User: The target is a YbaB/EbfC family DNA-binding protein from Allokutzneria, possibly just one domain of it, and the binder is an antibody Fv.

Target sequence: MFEARIVEFEQLKRDIDEKLEQVQFMTAALASERFQAWSQKRNVQAVVNGNGELLDIIVAKGALRSAHPHLLGPEVVEAVSAARGLAGAENRRRLRNIVPTMVPDDEER

Starting heavy and light chains: VH: EVQLVESGGGLVQPGGSLRLSCAASGYTFSDNFINWVRQAPGKGLEWVGWIDTDEGSPTYAADFKRRFTFSLDTSKSTAYLQMNSLRAEDTAVYYCAKEENADSNYLKTIGVWGQGTLVTVSS VL: DIQMTQSPSSLSASVGDRVTITCSASQDISKYLNWYQQKPGKAPKVLIYFASRLQSGVPSRFSGSGSGTDFTLTISSLQPEDFATYYCQQMLTIYFTFGQGTKVEIK

This is the structural model for those sequences.
Amino acid sequence: MFEARIVEFEQLKRDIDEKLEQVQFMTAALASERFQAWSQKRNVQAVVNGNGELLDIIVAKGALRSAHPHLLGPEVVEAVSAARGLAGAENRRRLRNIVPTMVPDDEER
Amino acid sequence: EVQLVESGGGLVQPGGSLRLSCAASGYTFSDNFINWVRQAPGKGLEWVGWIDTDEGSPTYAADFKRRFTFSLDTSKSTAYLQMNSLRAEDTAVYYCAKEENADSNYLKTIGVWGQGTLVTVSS
Amino acid sequence: DIQMTQSPSSLSASVGDRVTITCSASQDISKYLNWYQQKPGKAPKVLIYFASRLQSGVPSRFSGSGSGTDFTLTISSLQPEDFATYYCQQMLTIYFTFGQGTKVEIK
């Protein structure tokens, strides 16, 4: 009775620790993955990893000699935001597989 | 209705030149890039390049960069493909096509195509 | 340039068959892969974008899958109007590339 509650608590703690370990592994795996996006004008490409860390900015050949080189800063922001959007979507998908945002219930859906 | 209509195709001798037109209607011409894509008889699609219809900045596939030139007349909502030093292997149906945003994530397709215009290079 | 290779070059199938077409990229293109359908004498039209997303108005029997270098277009139950040539196309770079096409003939 009292010992049964202790066992249940220890099992819950082990389950939480396993989920945490899976999340840590997911984060490490996503760090090695790459997500890319171009600005709409195609003057700038951003490269981020799966955790949204900026890894590279690529300026297209001839973009600095274009009609509007002062607009490259906004294009950088746009490309980074788009690349992070793609990475965030994948991060969210994997996290949902480990710790679903809702508890599945066969009788309650 | 969004429409693209190519014109200017025809028969031309090797070494000759030809200018194709792509008249666009039903949308704001400067909002979306125009692509040129060709298809030789019985063959697959070959991307020629695109042009930024706001700024007129072209990008070409490597095989076409020296012989083909894109330009615009924005007052007529029209894109042009100037072809020089034409060869028999340039015989194809030439399409112009408008890019479309597929959703808010800057994902794009080549979504609206003209009917194509036939260019025949033959002596 | 990124080379796109489709397989098979052509196939024949009966109405109701499941048809699978593959597309391989010469380098990792993530999911920046579109599928187009072209009927004889017509311009191409978009079926699938971003590897797996169905274009509005396209029947649900069409589906796409894959990421990286290997991609698949599937027609779950072939219909007579699906007689066409299918092209994959990468848009990861600003230099777009089409596959050579796969002709689907209905018996």
């Amino acid at each position: 009775m009292f010992e049964a509650r202790i066992v249940e608590f220890e099992q819950l703690k082990r389950d939480i620790d396993e989920k945490l370990e899976q999340v840590q592994f997911m984060t490490a795996a996503l760090a090695s993955e790459r997500f890319q996006a171009w600005s709409q004008k195609r003057n700038v490409q951003a490269v981020v990893n799966g955790n949204g860390e900026l890894l590279d900015i690529i300026v297209a050949k001839g973009a600095l000699r274009s009609a509007h080189p002062h607009l490259l800063g906004p294009e950088v922001v746009e490309a980074v935001s788009a690349a992070r959007g793609l990475a965030g979507a994948e991060n969210r998908r994997r996290l949902r597989n480990i710790v679903p945002t809702m508890v599945p219930d066969d009788e309650e859906r | 209705e969004v429409q693209l209509v190519e014109s200017g195709g025809g028969l031309v001798q090797p070494g000759g030149s030809l200018r194709l037109s792509c008249a666009a209607s039903g949308y704001t011409f400067s909002d979306n890039f125009i692509n040129w894509v060709r298809q030789a008889p019985g063959k697959g699609l070959e991307w020629v390049g695109w042009i930024d219809t706001d700024e007129g900045s072209p990008t070409y596939a490597a095989d076409f960069k020296r012989r083909f030139t894109f330009s615009l007349d924005t007052s007529k909502s029209t894109a042009y493909l100037q072809m020089n030093s034409l060869r028999a292997e340039d015989t194809a149906v030439y399409y112009c096509a408008k890019e479309e945003n597929a959703d808010s994530n800057y994902l794009k397709t080549i979504g609206v195509w003209g009917q194509g215009t036939l260019v025949t290079v033959s002596s | 340039d990124i080379q796109m290779t489709q397989s098979p070059s052509s196939l024949s199938a009966s109405v109701g068959d499941r048809v699978t077409i593959t597309c391989s990229a010469s380098q990792d293109i993530s999911k920046y892969l579109n599928w187009y359908q072209q009927k004889p004498g017509k311009a191409p039209k978009v079926l699938i974008y971003f590897a797996s997303r169905l274009q509005s108005g396209v029947p649900s029997r069409f589906s796409g899958s894959g990421s990286g270098t290997d991609f698949t277009l599937t027609i779950s139950s072939l219909q007579p109007e699906d007689f066409a040539t299918y092209y994959c196309q990468q848009m990861l770079t600003i230099y777009f590339t089409f596959g050579q096409g796969t002709k689907v003939e209905i018996k």

Where does the antibody sit?

Expert: It covers a strand and loop running from target Arg34 to Arg42, plus a helix bearing Glu78, Ala82 and Leu86. Heavy Phe33, Trp50, Asp52, Asp54 and Glu99 gather around the loop's Lys41 and Arg42, while the light chain follows the strand. Both chains reach the helix. Numbering is sequential along each chain, not by an antibody scheme.

All structures and binding outcomes here are computed, not measured. Each variant is compared with the template, meaning the best design so far.

User: Rate heavy p.Phe33Leu as positive, negative or null for affinity.

Expert: Strongly negative, by prediction. In CDR-H1, Phe33 lies against target Lys41 and Arg42, and with leucine the complex cannot be modelled reliably. An aromatic face suits long, positively charged side chains, and leucine probably cannot replace it.

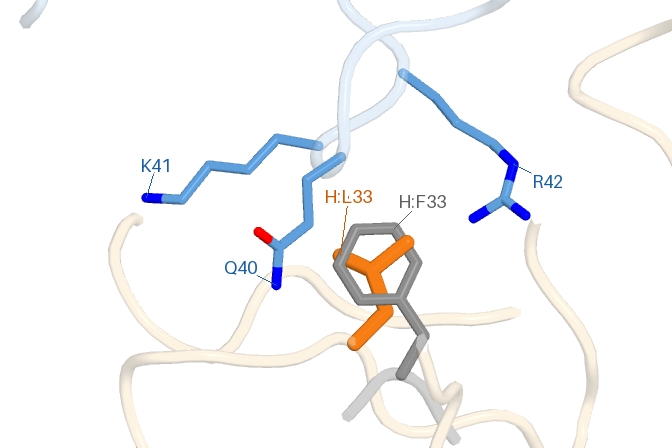
Heavy p.Phe33Leu beside target Gln40, Lys41 and Arg42, with the old side chain gray, the new one orange and target residues blue. Each close-up shows one of several predicted models, with close polar atoms joined by dashes; some don't hold up in repeat predictions, and the text doesn't count them.

User: How does heavy p.Asn105Tyr change binding?

Expert: It boosts predicted binding, and this variant becomes the template. Asn105 in CDR-H3 has no lasting contact with the target, whereas tyrosine reaches target Gln40 and Glu78. Neighbouring heavy Tyr106 trades Gln40 for target Leu86. The larger side chain seems to extend coverage between loop and helix.

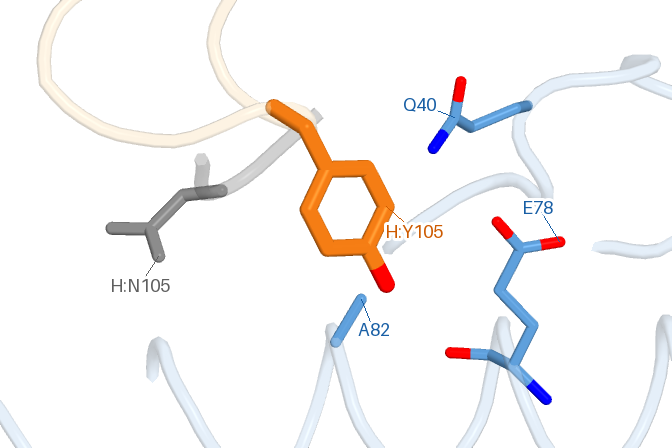
Heavy p.Asn105Tyr with target Gln40, Glu78 and Ala82.

User: Does heavy p.Tyr106Gly damage the interface?

Expert: No, predicted binding holds about level, and the template keeps Tyr106. Glycine gives up the ring's contacts with target Ala82 and Leu86, but heavy Tyr105 picks up Leu86 and Ala89, which may compensate.

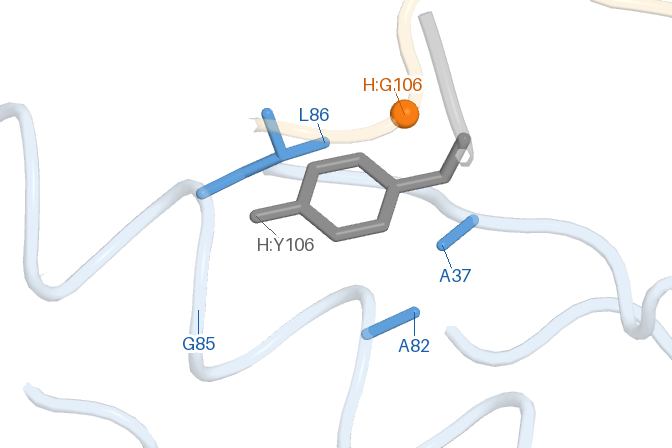
Heavy p.Tyr106Gly with target Ala37, Ala82, Gly85 and Leu86.

User: Would light p.Phe96Glu outcompete the template?

Expert: No, it is predicted to lose. Phe96 in CDR-L3 only grazes target Arg42. Glutamate forms a salt bridge with that arginine, while heavy Glu55 stops resting against target Lys41. The new charge pair apparently does not repay the loss of a nonpolar ring.

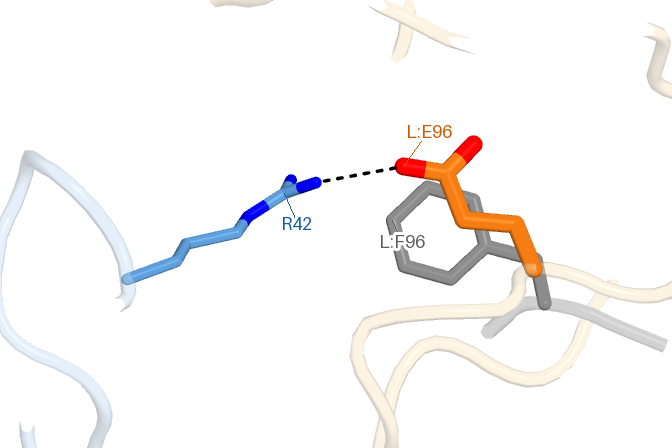
Light p.Phe96Glu next to target Arg42.

User: After heavy p.Asp52Ala, how well does the antibody bind?

Expert: About as well as before, in the prediction, so Asp52 stays. Alanine removes this CDR-H2 residue's salt bridge to target Lys41, and heavy Glu55 loses its close contact with the lysine. With heavy Asp54 also available to pair with Lys41, this acid may be redundant.

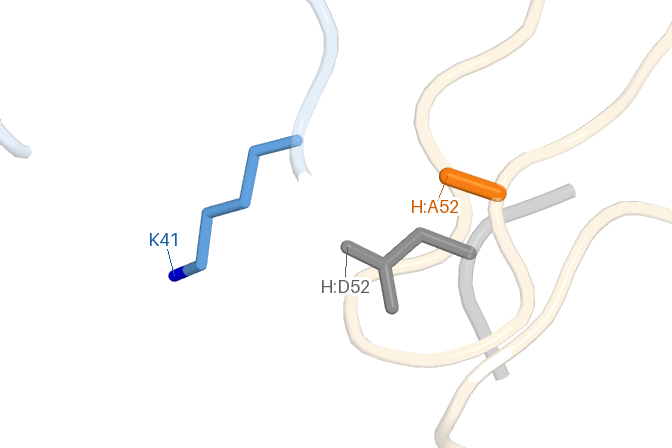
Heavy p.Asp52Ala next to target Lys41.

User: What does heavy p.Phe33Leu do now that the template carries Tyr105?

Expert: It severely impairs predicted binding. Here Phe33 rests against target Arg42, and leucine again leaves the antibody without a dependable placement. The added helix contact evidently cannot make up for it.

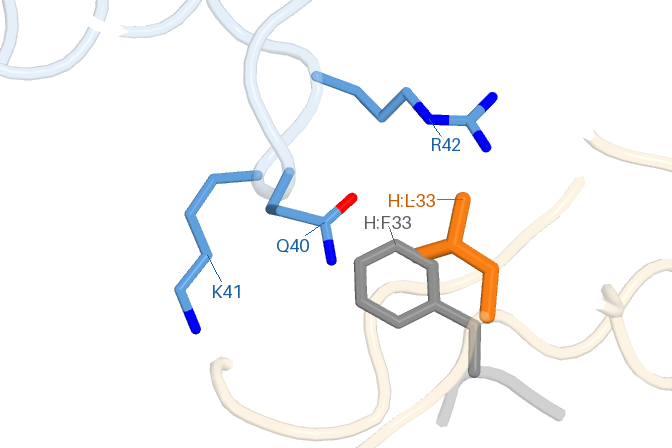
Heavy p.Phe33Leu on the Tyr105 template, with target Gln40, Lys41 and Arg42.

User: How would you rate heavy p.Phe33Ser?

Expert: Strongly negative for predicted affinity. Small, polar serine replaces the ring beside target Arg42, and no trustworthy complex emerges. Taken with leucine, this suggests the position needs aromatic bulk.

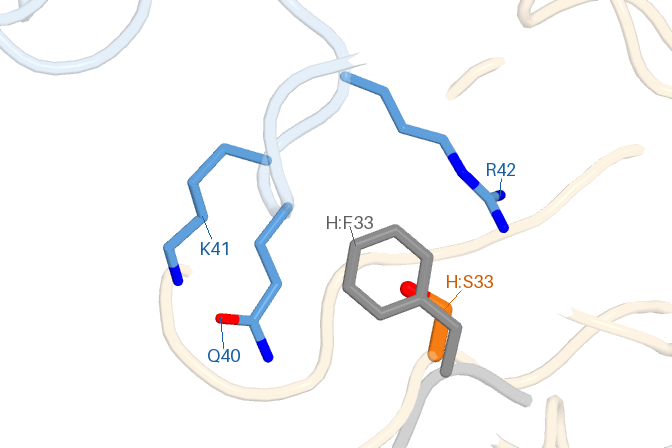
Heavy p.Phe33Ser with target Gln40, Lys41 and Arg42.

User: Briefly, how does heavy p.Glu99Pro change binding?

Expert: It sharply erodes predicted binding. Glu99 in CDR-H3 forms a salt bridge with target Arg42, and with proline the binding position becomes uncertain. Proline both removes the charge and constrains the backbone, so either could be responsible.

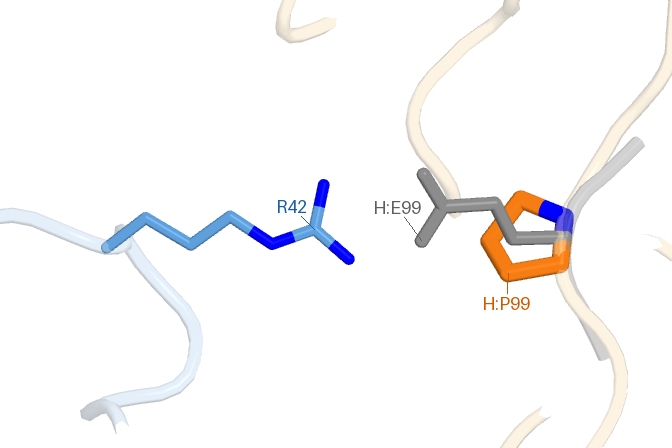
Heavy p.Glu99Pro, laid onto the earlier design's pose, with target Arg42.

User: Can you tell me whether light p.Phe96Tyr harms the interface?

Expert: Yes, binding is expected to suffer badly. Phenylalanine just brushes target Arg42, yet adding a hydroxyl leaves no convincing model of the complex. The space may be too tight or too nonpolar for that group.

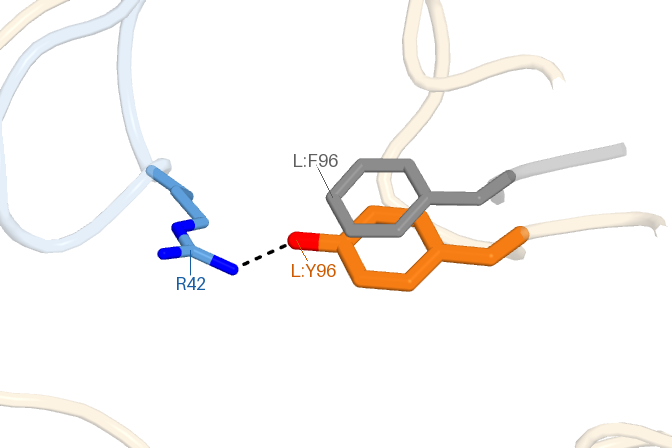
Light p.Phe96Tyr next to target Arg42.

User: Would light p.Phe96Gln beat the template?

Expert: No, it is predicted to lose by a wide margin. Glutamine does not sustain even phenylalanine's faint contact with target Arg42, and heavy Lys108 now sits near that arginine, positive charge facing positive charge. The ring may help organize its surroundings.

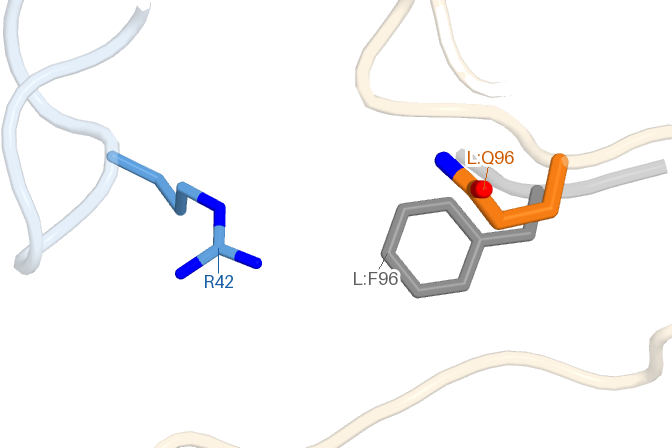
Light p.Phe96Gln next to target Arg42.

User: How well does it bind after light p.Ser30His?

Expert: Less well, according to the prediction. Ser30 in CDR-L1 skims target Arg34 and Gln36, whereas histidine presses against both and hydrogen bonds to Gln36. Heavy Tyr105 also gains target Gly85, Leu86 and Ala89. However, heavy Glu55 loses its contact and salt bridge with target Lys41, and heavy Tyr106 leaves Leu86. The local gain may come at the cost of shifting the wider interface.

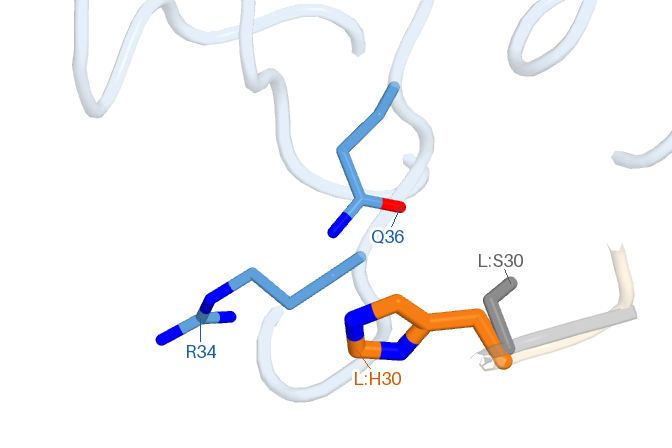
Light p.Ser30His with target Arg34 and Gln36.

User: Explain what light p.Ile94Leu does to binding.

Expert: It enhances predicted binding, and Leu94 joins Tyr105 in the template. Both isomers sit against target Trp38 and Arg42 from CDR-L3, so the contacts do not explain the gain. Leucine branches farther from the backbone and may simply fit better.

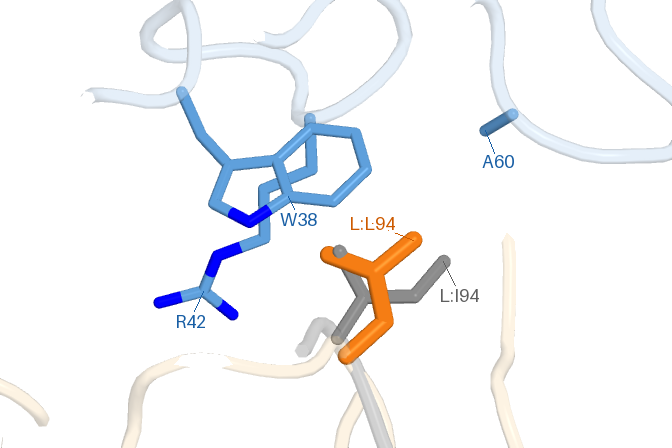
Light p.Ile94Leu with target Trp38, Arg42 and Ala60.

User: On this template, is light p.Phe96Glu positive, negative or null?

Expert: Strongly negative, as modelled. Glutamate again turns a glancing contact with target Arg42 into a salt bridge, and heavy Lys108 gains a hydrogen bond to target Gln40. These additions do not account for the drop, which again points to the missing ring.

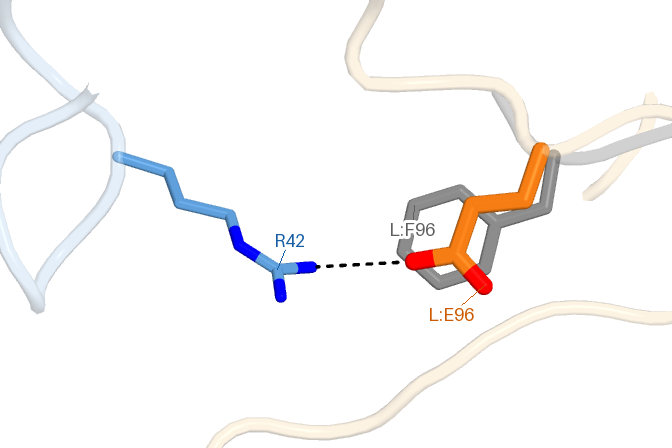
Light p.Phe96Glu on the Leu94 template, next to target Arg42.

User: How does light p.Leu94Tyr change binding?

Expert: It greatly weakens predicted binding. Tyrosine touches target Trp38 and Arg42 just as leucine does, so the partners alone give no explanation. A spot that takes isoleucine and prefers leucine may be ill suited to a large ring with a polar tip.

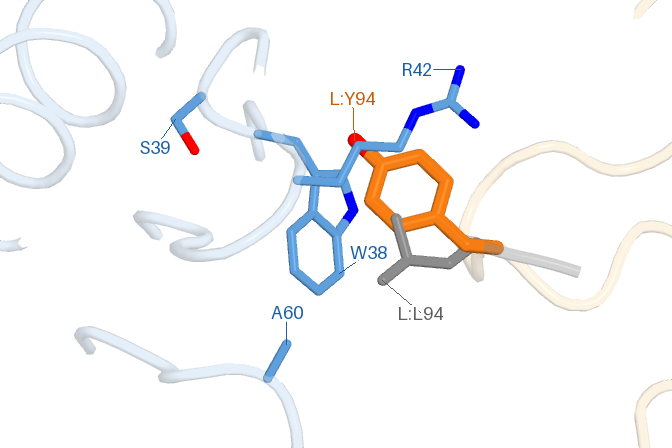
Light p.Leu94Tyr with target Trp38, Ser39, Arg42 and Ala60.

User: Is light p.Phe96Ile damaging to the interface?

Expert: Yes, predicted binding suffers. Isoleucine loses the slight contact with target Arg42, and heavy Lys108 approaches that like charge, as it does with glutamine. Being nonpolar seems insufficient here without phenylalanine's shape.

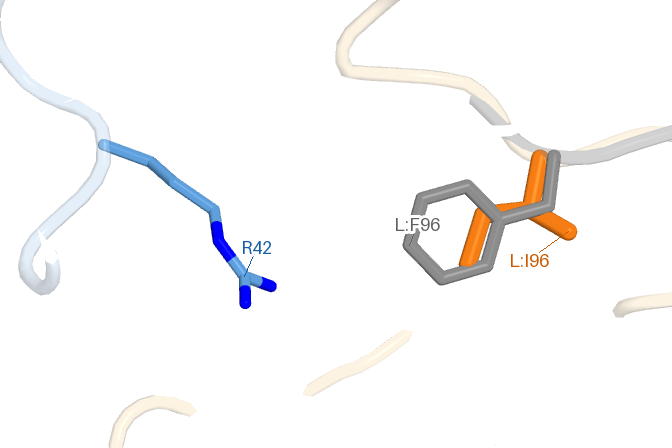
Light p.Phe96Ile next to target Arg42.

User: Would light p.Tyr32Gln outcompete the template?

Expert: Yes, it is predicted to, and it becomes the template. In CDR-L1, glutamine keeps tyrosine's hydrogen bond to the backbone of target Gln36 while giving up the ring's contact with that residue. Light Ser30 gains a hydrogen bond to Gln36, and light Leu92 a backbone hydrogen bond to target Gln45. The slimmer side chain may let the light chain settle against the strands.

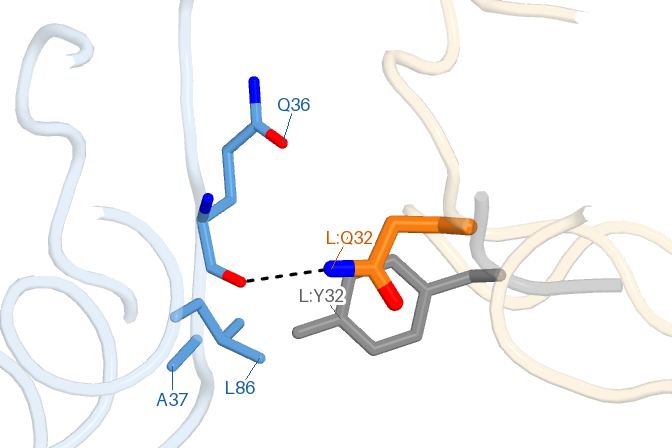
Light p.Tyr32Gln with target Gln36, Ala37 and Leu86.

User: Which design comes out best overall?

Expert: The one combining heavy p.Asn105Tyr with light p.Tyr32Gln/p.Ile94Leu. Its predicted binding is far better than the starting antibody's, and its interface is modelled with confidence.

Final heavy and light chains: VH: EVQLVESGGGLVQPGGSLRLSCAASGYTFSDNFINWVRQAPGKGLEWVGWIDTDEGSPTYAADFKRRFTFSLDTSKSTAYLQMNSLRAEDTAVYYCAKEENADSYYLKTIGVWGQGTLVTVSS VL: DIQMTQSPSSLSASVGDRVTITCSASQDISKQLNWYQQKPGKAPKVLIYFASRLQSGVPSRFSGSGSGTDFTLTISSLQPEDFATYYCQQMLTLYFTFGQGTKVEIK

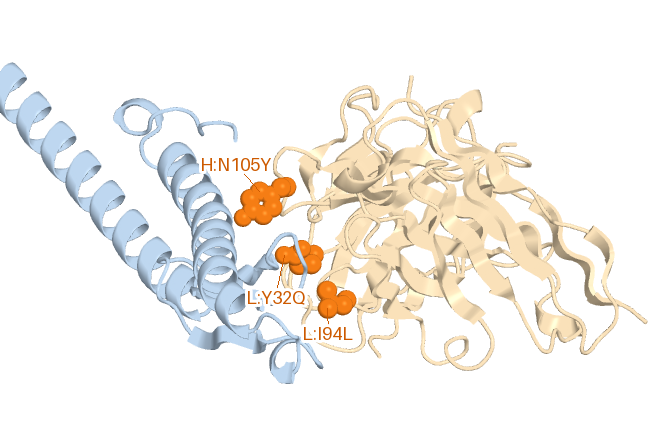
The whole final complex, with the target pale blue, the binder pale orange and side chains that differ from the start as orange spheres.

User: What does this target want from a binder?

Expert: The predictions favor careful packing around target Arg42: an aromatic ring at heavy 33, glutamate at heavy 99, leucine at light 94 and phenylalanine at light 96, despite how little that ring touches the target. Heavy Trp50 also lies against the arginine, though its importance is untested. Target Lys41 meets heavy Asp52, Asp54 and Glu55, of which Asp52 appears dispensable.

On the helix, they favor tyrosine at heavy 105, reaching target Glu78 and nearby Gln40. With it present, heavy 106 can lose its ring. Along the strands, they favor hydrogen bonding from light Ser30, Gln32 and the Leu92 backbone.

They argue against leucine or serine at heavy 33, proline at heavy 99, histidine at light 30, tyrosine at light 94 and every tested replacement of light Phe96. An extra salt bridge or hydrogen bond does not by itself improve predicted binding.